Mutating an antibody Fv against a FeoA-like protein

The target is ferrous iron transporter FeoA-like domain-containing protein: MKTLGDVAVGDSSVIVKLHGTGALRRHLMDMGLIKGTAFKVVKVAPLGDPVQITVRGYELSIRKEEAAIVEVE

The starting antibody, with its heavy and light chains each numbered sequentially, is: VH: QVQLVESGGGSVQPGRSLRLSCEASGFTFSGYAMHWVRQPPGKGLEWVSSIWVAFGRTAYADSVKGRFTISRDNARNSLYLQMNSLRLEDTAFYYCAKDSRPGSASDFDFDYWGQGTLVTVSS VL: QSVLTQPPSASGTPGQRVTISCSGSSSNIGDGFVYWYQQLPGTAPKLLIYRNNKRPSGVPDRFSGSRSGTSASLAISGLRSEDEADYYCAAEQDDSPWTLVFGTGTKVTVL

Structure prediction before any mutation:
Amino acid sequence: MKTLGDVAVGDSSVIVKLHGTGALRRHLMDMGLIKGTAFKVVKVAPLGDPVQITVRGYELSIRKEEAAIVEVE
Amino acid sequence: QVQLVESGGGSVQPGRSLRLSCEASGFTFSGYAMHWVRQPPGKGLEWVSSIWVAFGRTAYADSVKGRFTISRDNARNSLYLQMNSLRLEDTAFYYCAKDSRPGSASDFDFDYWGQGTLVTVSS
Amino acid sequence: QSVLTQPPSASGTPGQRVTISCSGSSSNIGDGFVYWYQQLPGTAPKLLIYRNNKRPSGVPDRFSGSRSGTSASLAISGLRSEDEADYYCAAEQDDSPWTLVFGTGTKVTVL
Repeated sequence: MKTLGDVAVGDSSVIVKLHGTGALRRHLMDMGLIKGTAFKVVKVAPLGDPVQITVRGYELSIRKEEAAIVEVE
Repeated sequence: QVQLVESGGGSVQPGRSLRLSCEASGFTFSGYAMHWVRQPPGKGLEWVSSIWVAFGRTAYADSVKGRFTISRDNARNSLYLQMNSLRLEDTAFYYCAKDSRPGSASDFDFDYWGQGTLVTVSS
Repeated sequence: QSVLTQPPSASGTPGQRVTISCSGSSSNIGDGFVYWYQQLPGTAPKLLIYRNNKRPSGVPDRFSGSRSGTSASLAISGLRSEDEADYYCAAEQDDSPWTLVFGTGTKVTVL
């Protein structure tokens, strides 16, 4: 399974599925990270956390544990 | 150096209005959710309202819904709280706070706070 | 409006471990993230713990958070005089959109 955390800086992808449950999943949905959403990885901090992405013109900061449950194309 | 400076506090009678401001510096203001938290003198903390980056999304504590409005002006690096129909129970120090990470919706991670502005509602 | 229940006070001597409980419900601690804030006398609060058990940069590892069921706990190991402060838990409250509720606060005294 390819996750958001596997996408290289400068690359774009599309969300296929959110995994997981509970607060973590709900926070991702509230950020607009749902099936079909396109994004671009702008920056990754040391240790892979956080990952900065853009989505529909917005900058989002994605924690490593969040990125791990976001399946991408 | 993140700084948040609240202003606009003061003494008013019940039923009147007051507008609080929070001037932000040291970070890209437009990228972060911002929050208001209050503390009656000698008492505990109470979350009041939050404003997120996108979608016009806001949230309010039940105690202030319909009376308070949170807003922001990204060009001025300013956060506002319009407080209408003020009540004795609204007497408190009002803090603005920055969320810890950029995004259109985020956790309630208040990593930097202002020093507060006092609102006193009394007859 | 919901509020999380904390003991009003806790105490210890330098070097000891102090724990602070935070009781909530299935609609807040049981469902959302928990946070802890330190408030030194006369100052604004400072974030100690976010997402149940994570520390921001600059917060020493002697502060730790945990969550079990509908309760949360903050532990302060190696207690120091500078830890004398008020401590507040907070939890996300299930609503649309999510809201936040604070605990009643605990005054920690270093003896």

Every structure here, and the effect of every mutation, comes from computational prediction rather than measurement.

1. Problem: Heavy Ser104, in CDR-H3, has no steady contact with the target. What happens with isoleucine in its place? Solution: The candidate is predicted to bind far worse than the starting design and has no reliable placement on the target. A bulky, branched side chain may crowd the interface or distort the loop.

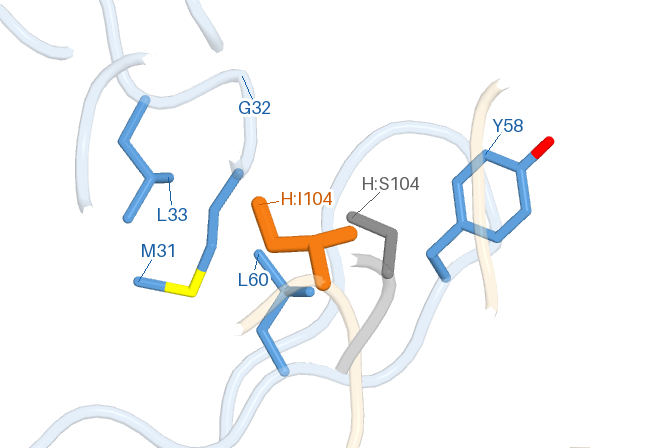
Isoleucine (new, orange) in place of heavy Ser104 (old, gray), overlaid on the earlier pose, with target Met31, Gly32, Leu33, Tyr58 and Leu60 in blue. Dashes in these pictures mark polar contacts in a single prediction; some don't hold up in repeat predictions, and the text doesn't count them.

2. Problem: Heavy Ala54, in CDR-H2, also lacks a steady partner. What does valine in its place do? Solution: Predicted binding is about the same, so the starting design stays. Heavy Val54 rests against target Met31, and heavy Val53 now meets target Tyr58, but these added nonpolar contacts bring no clear benefit.

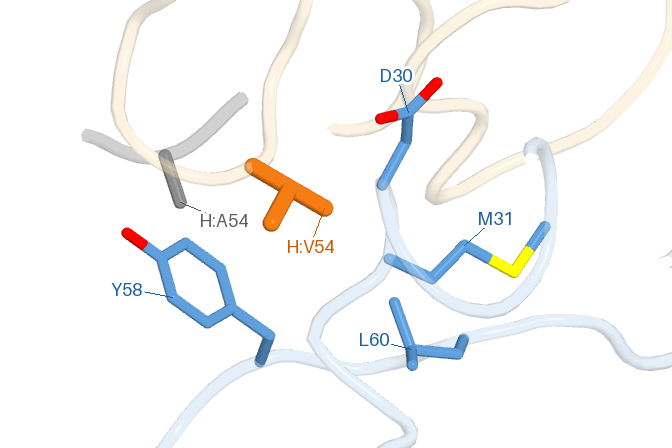
Valine in place of heavy Ala54, with target Asp30, Met31, Tyr58 and Leu60.

3. Problem: What about proline in place of that same heavy Ala54, together with tyrosine in place of light Trp98, a CDR-L3 residue lying against target Arg26? Solution: This candidate is predicted to bind better and becomes the best design so far. Heavy Pro54 packs against target Tyr58, while light Tyr98 touches target Asp30 and hydrogen-bonds to it. Proline may steady its loop against the aromatic ring, and a hydroxyl suits a carboxylate, but neither mutation can be credited alone.

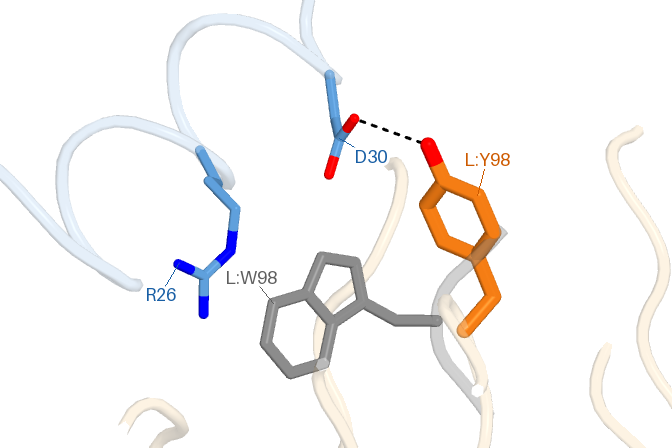
Tyrosine in place of light Trp98, with target Arg26 and Asp30.

4. Problem: Heavy Phe55, in CDR-H2, leans on target Tyr58, and heavy Asp107, in CDR-H3, hydrogen-bonds to target His27. What follows from tyrosine in place of Phe55 and asparagine in place of Asp107? Solution: The pair is predicted to bind far worse and is dropped. No dependable pose emerges to show whether the added hydroxyl, the lost negative charge or both are responsible.

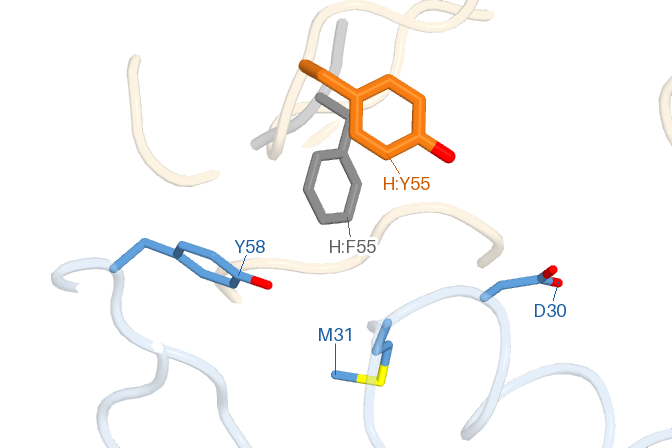
Tyrosine in place of heavy Phe55, overlaid on the earlier pose, with target Asp30, Met31 and Tyr58.

5. Problem: Heavy Ala105, in CDR-H3, sits against Asp30 and Met31 on a target helix. How does serine fare in its place? Solution: It is predicted to bind worse, so alanine stays. Serine touches the same two residues without gaining a hydrogen bond to the target. Its hydroxyl probably gives up water for little return beside the nonpolar methionine.

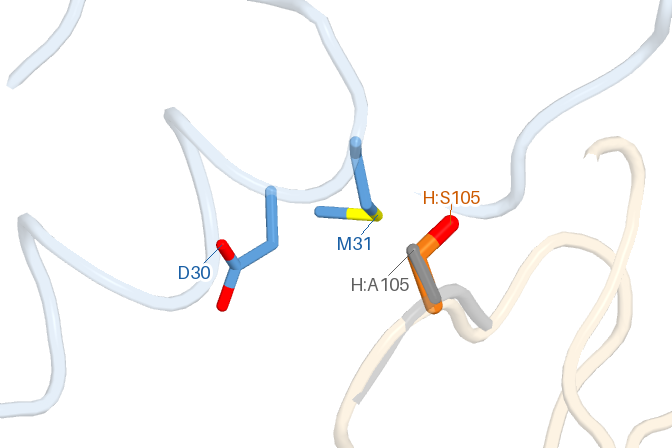
Serine in place of heavy Ala105, with target Asp30 and Met31.

6. Problem: What is the effect of tyrosine in place of heavy Asp107, the hydrogen-bond partner of target His27? Solution: The candidate is predicted to bind far worse than the best design so far, and its position on the target is uncertain. A large neutral ring probably cannot stand in for a short acid here.

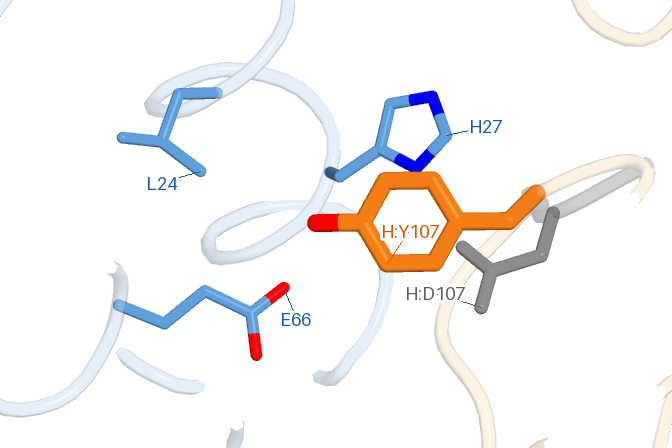
Tyrosine in place of heavy Asp107, overlaid on the earlier pose, with target Leu24, His27 and Glu66.

7. Problem: Light Arg51, in CDR-L2, forms salt bridges with target Glu65 and Glu66 and packs against the latter. What does threonine in its place do? Solution: The antibody is predicted to bind better, and the mutation is carried forward. Light Thr51 only grazes target Arg63 and Glu65, so its own contacts do not explain the gain. Removing arginine may ease a crowding of positive charge around target Arg63, which now forms a salt bridge with heavy Asp107.

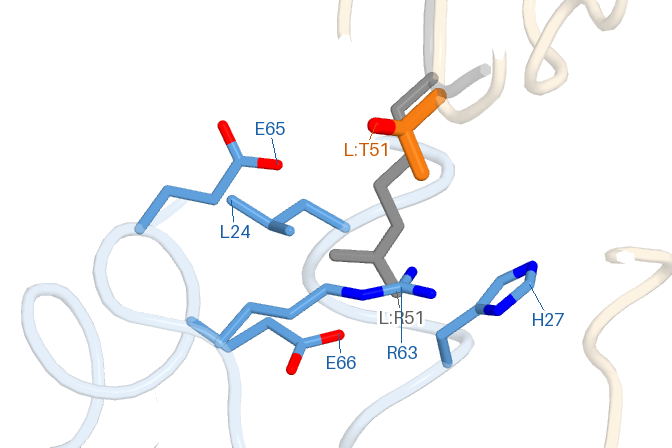
Threonine in place of light Arg51, with target Leu24, His27, Arg63, Glu65 and Glu66.

8. Problem: Heavy Arg57, in CDR-H2, makes a salt bridge with target Asp30, while heavy Asp107 engages target His27 and Arg63. What happens with glycine in place of Arg57 and glutamate in place of Asp107? Solution: Predicted binding is far worse, with no trustworthy pose, and both mutations are discarded. Glycine cannot supply the salt bridge, and glutamate may carry its charge too far out; either could account for the loss.

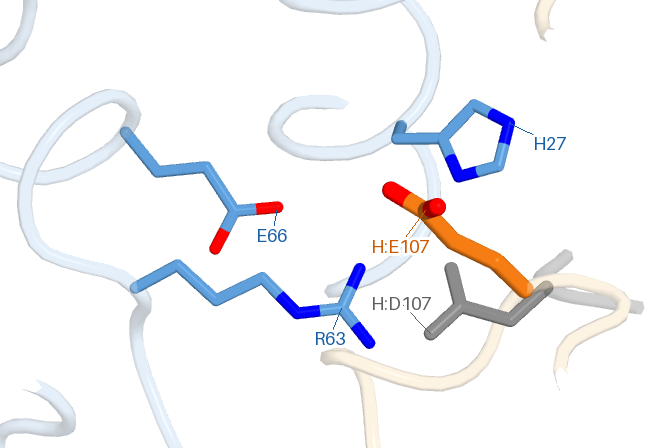
Glutamate in place of heavy Asp107, overlaid on the earlier pose, with target His27, Arg63 and Glu66.

9. Problem: Heavy Arg101, in CDR-H3, lies along target Met31, Ser61 and the like-charged Arg63. It also hydrogen-bonds to the target's Ser61 backbone and pairs with its Glu66. What comes of tyrosine in its place? Solution: The candidate is predicted to bind far worse, so arginine stays. The antibody shifts, bringing heavy Tyr101 against target Pro50 and heavy Pro54 against target Leu60. The backbone-to-backbone bond with target Ser61 passes from heavy Pro102 to heavy Gly103, and heavy Ala105 leaves target Asp30. Arginine's reach and charge seem to hold the loop in register.

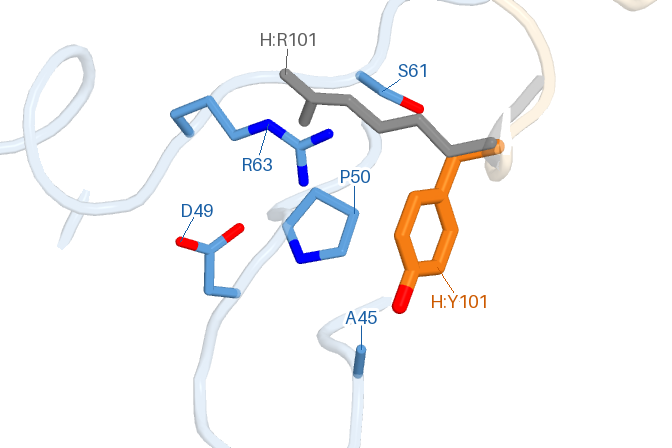
Tyrosine in place of heavy Arg101, with the old binder overlaid on the new pose beside target Ala45, Asp49, Pro50, Ser61 and Arg63.

10. Problem: Light Phe33, in CDR-L1, covers target Ala23, Leu24 and His27, and light Asp94, in CDR-L3, just brushes target Arg26. What about tyrosine in place of Phe33 with glycine in place of Asp94? Solution: This combination is predicted to bind worse and is not kept. Light Tyr33 retains target Ala23 and His27 but loses Leu24, and light Gly94 has no steady contact. Light Tyr98 leaves target Asp30 to hydrogen-bond with target Arg26, perhaps because glycine loosens CDR-L3.

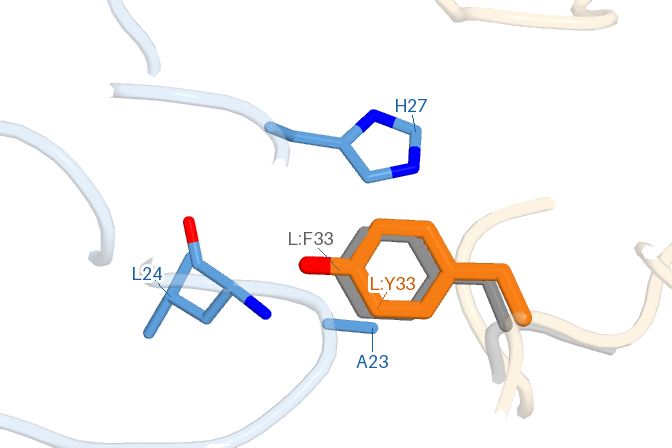
Tyrosine in place of light Phe33, with target Ala23, Leu24 and His27.

11. Problem: Light Thr51 lightly touches target Arg63 and Glu65, and light Tyr98 hydrogen-bonds to target Asp30. How do tyrosine in place of Thr51 and phenylalanine in place of Tyr98 fare? Solution: The candidate is predicted to bind far worse than the best design so far. Light Tyr51 hydrogen-bonds to target His27, Arg63 and Glu66, light Phe98 settles against target Arg26 and His27, and the light Asp95 backbone bonds to target Arg26. The lost bond to target Asp30, or renewed bulk at light position 51, may outweigh all these new contacts.

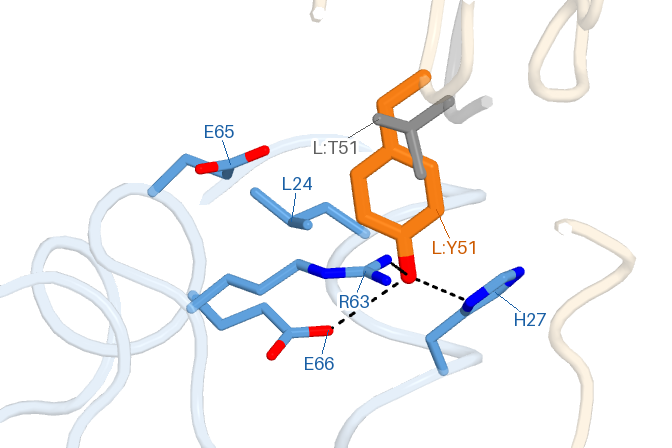
Tyrosine in place of light Thr51, with target Leu24, His27, Arg63, Glu65 and Glu66.

12. Problem: Heavy Ser106, in CDR-H3, touches target Asp30 and hydrogen-bonds to it. What does alanine in its place do? Solution: With alanine the antibody is predicted to bind far worse, so serine remains. Heavy Ala106 fits against target His27 and Asp30, but the hydrogen bond is gone. Since only a hydroxyl has been removed, that bond is probably a key part of the interface.

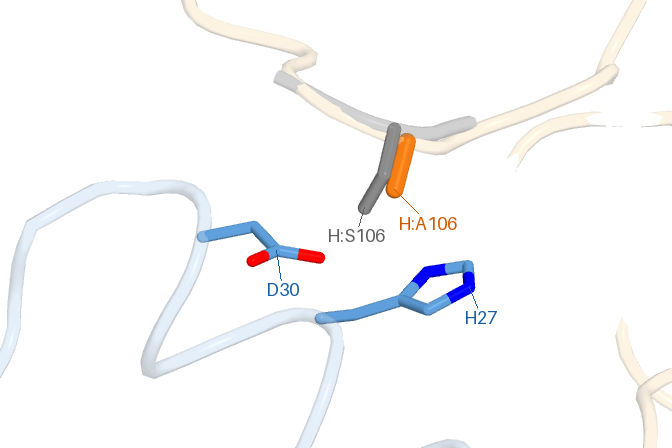
Alanine in place of heavy Ser106, with target His27 and Asp30.

13. Problem: In CDR-L1, light Asp31 holds target Arg26 by a salt bridge and a backbone hydrogen bond, while light Tyr35 skims target His27. What follows from glutamate in place of Asp31 and asparagine in place of Tyr35? Solution: The pair is predicted to bind far worse, has no settled pose and is set aside. The longer acid may misalign the salt bridge, or losing the ring may remove support for neighbouring loops; the effects cannot be separated.

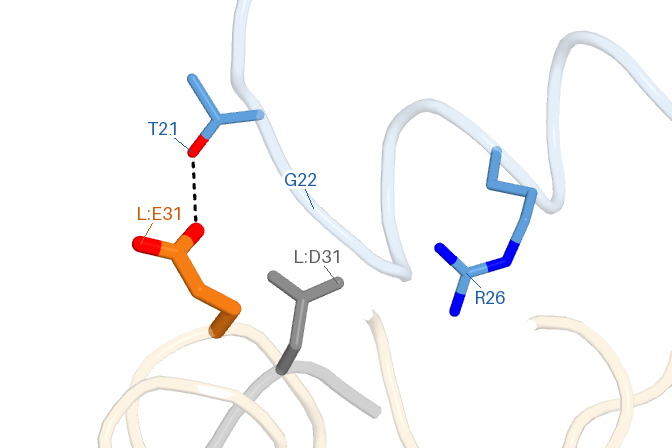
Glutamate in place of light Asp31, with target Thr21, Gly22 and Arg26.

14. Problem: Heavy Ser106 bonds to target Asp30, and light Phe33 lies over target Ala23, Leu24 and His27. What happens with histidine in place of Ser106 and valine in place of Phe33? Solution: Binding is predicted to be far worse, and neither mutation is kept. The complex cannot be modelled with confidence. Histidine may be too large for the serine's niche, and valine may be too short to cover the helix.

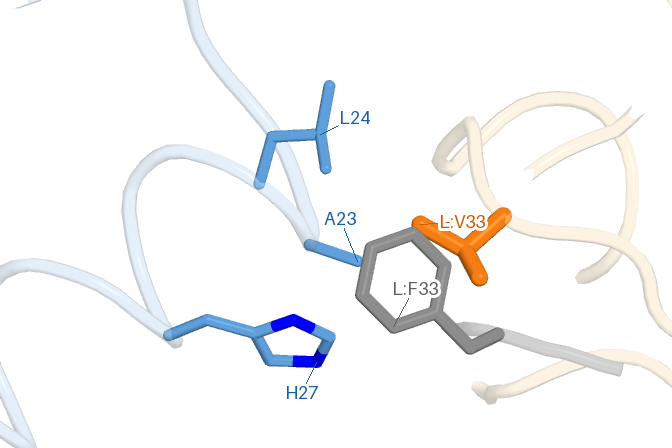
Valine in place of light Phe33, with target Ala23, Leu24 and His27.

15. Problem: Heavy Arg101 reaches target Met31, Ser61, Arg63 and Glu66, and light Tyr98 bonds to target Asp30. What about lysine in place of Arg101 and leucine in place of Tyr98? Solution: Compared with the best design so far, this candidate is predicted to bind far worse, and it lacks a reliable pose. Lysine keeps the charge but not arginine's flat, hydrogen-bonding tip, while leucine has no hydroxyl. Either loss may matter.

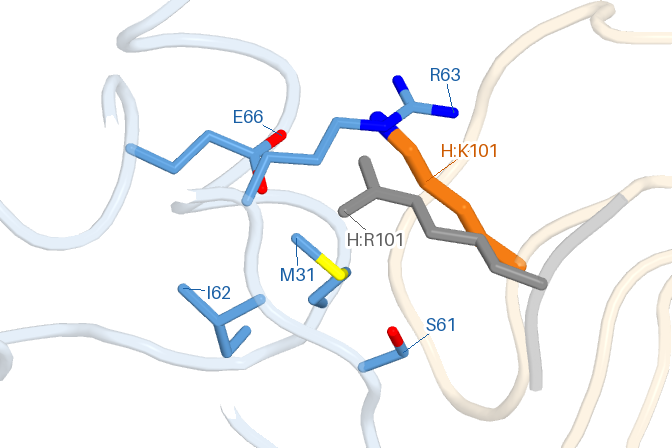
Lysine in place of heavy Arg101, overlaid on the earlier pose, with target Met31, Ser61, Ile62, Arg63 and Glu66.

16. Problem: Heavy Pro54 rests on target Tyr58, and heavy Arg101 bonds to target Ser61 and Glu66. What is the result of alanine in place of Pro54 with tyrosine in place of Arg101? Solution: The candidate is predicted to bind far worse and is dropped, with no clear placement on the target. Tyrosine alone is already very costly in candidate 9, so it is the likelier cause, though losing proline may contribute.

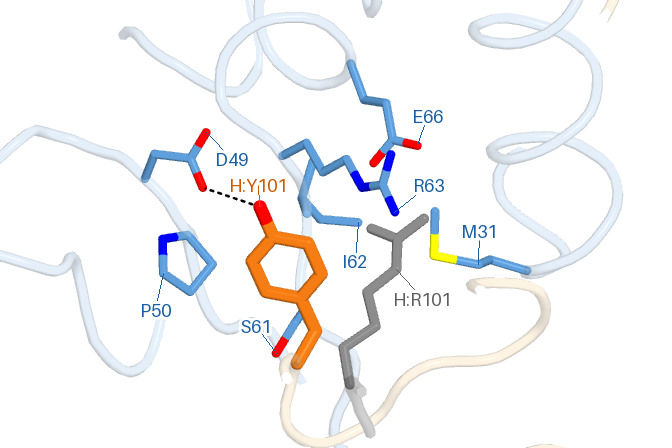
Tyrosine in place of heavy Arg101, with target Met31, Pro50, Ser61, Arg63 and Glu66.

17. Problem: Light Phe33 contacts target Ala23, Leu24 and His27, and light Asp94 grazes target Arg26. What happens with tyrosine in place of Phe33 and serine in place of Asp94? Solution: This candidate is predicted to bind better, and both mutations are kept. Light Tyr33 packs against target Ala23 and His27, while light Ser94 has no steady target contact. Candidate 10 differs only in having glycine at light position 94, so serine's advantage over glycine is probably indirect. It may preserve the shape of CDR-L3, where light Tyr98 keeps its bond to target Asp30. Whether light Tyr33 helps by itself is unknown.

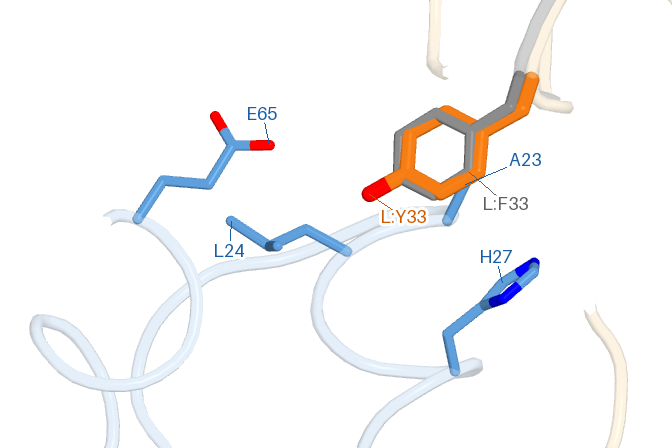
Tyrosine in place of light Phe33, with target Ala23, Leu24, His27 and Glu65.

Candidate 17 is the best overall, carrying heavy Pro54 and light Tyr33, Thr51, Ser94 and Tyr98. It is predicted to bind far better than the starting design, with a confidently modelled interface.

Its sequence is: VH: QVQLVESGGGSVQPGRSLRLSCEASGFTFSGYAMHWVRQPPGKGLEWVSSIWVPFGRTAYADSVKGRFTISRDNARNSLYLQMNSLRLEDTAFYYCAKDSRPGSASDFDFDYWGQGTLVTVSS VL: QSVLTQPPSASGTPGQRVTISCSGSSSNIGDGYVYWYQQLPGTAPKLLIYTNNKRPSGVPDRFSGSRSGTSASLAISGLRSEDEADYYCAAEQSDSPYTLVFGTGTKVTVL

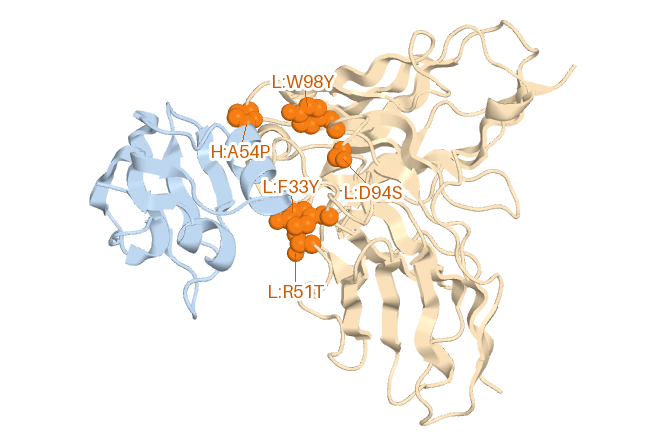
The whole final complex, with the target pale blue, the antibody pale orange and the side chains that differ from the start as orange spheres.

What, then, does this target want from a binder? Along its helix from Ala23 to Met31, the predictions favor precisely placed polar groups. Target Asp30 takes hydroxyls from heavy Ser106 and light Tyr98, plus a positive charge from heavy Arg57. Target His27 hydrogen-bonds with heavy Ser106, heavy Asp107 and light Glu92, and target Arg26 pairs with light Asp31. Around these bonds, an aromatic ring at light position 33 covers target Ala23 and His27, while the small nonpolar heavy Ala105 and the ring of heavy Phe55 meet target Met31.

Along the target's strand and the charged patch beyond it, the predictions favor arginine at heavy position 101, reaching the target's Ser61 backbone and Glu66. Heavy Pro102 pairs backbone to backbone with target Ser61, and heavy Pro54 rests on target Tyr58. Acids at heavy positions 107 and 109 answer target Arg63, and light Lys54 answers target Glu65. The small threonine is preferred to arginine at light position 51, and serine to glycine at light position 94.

The predictions argue against isoleucine at heavy position 104, adding a hydroxyl at heavy 105, removing the one at heavy 106, and tyrosine at heavy 101 or 107. Even conservative replacements of heavy Arg101, heavy Asp107, light Asp31 and light Tyr98 fare poorly, although each comes with a second mutation that may share the blame. Overall, they favor preserving the close fit of CDR-H3 and its polar bonds over simply adding contacts.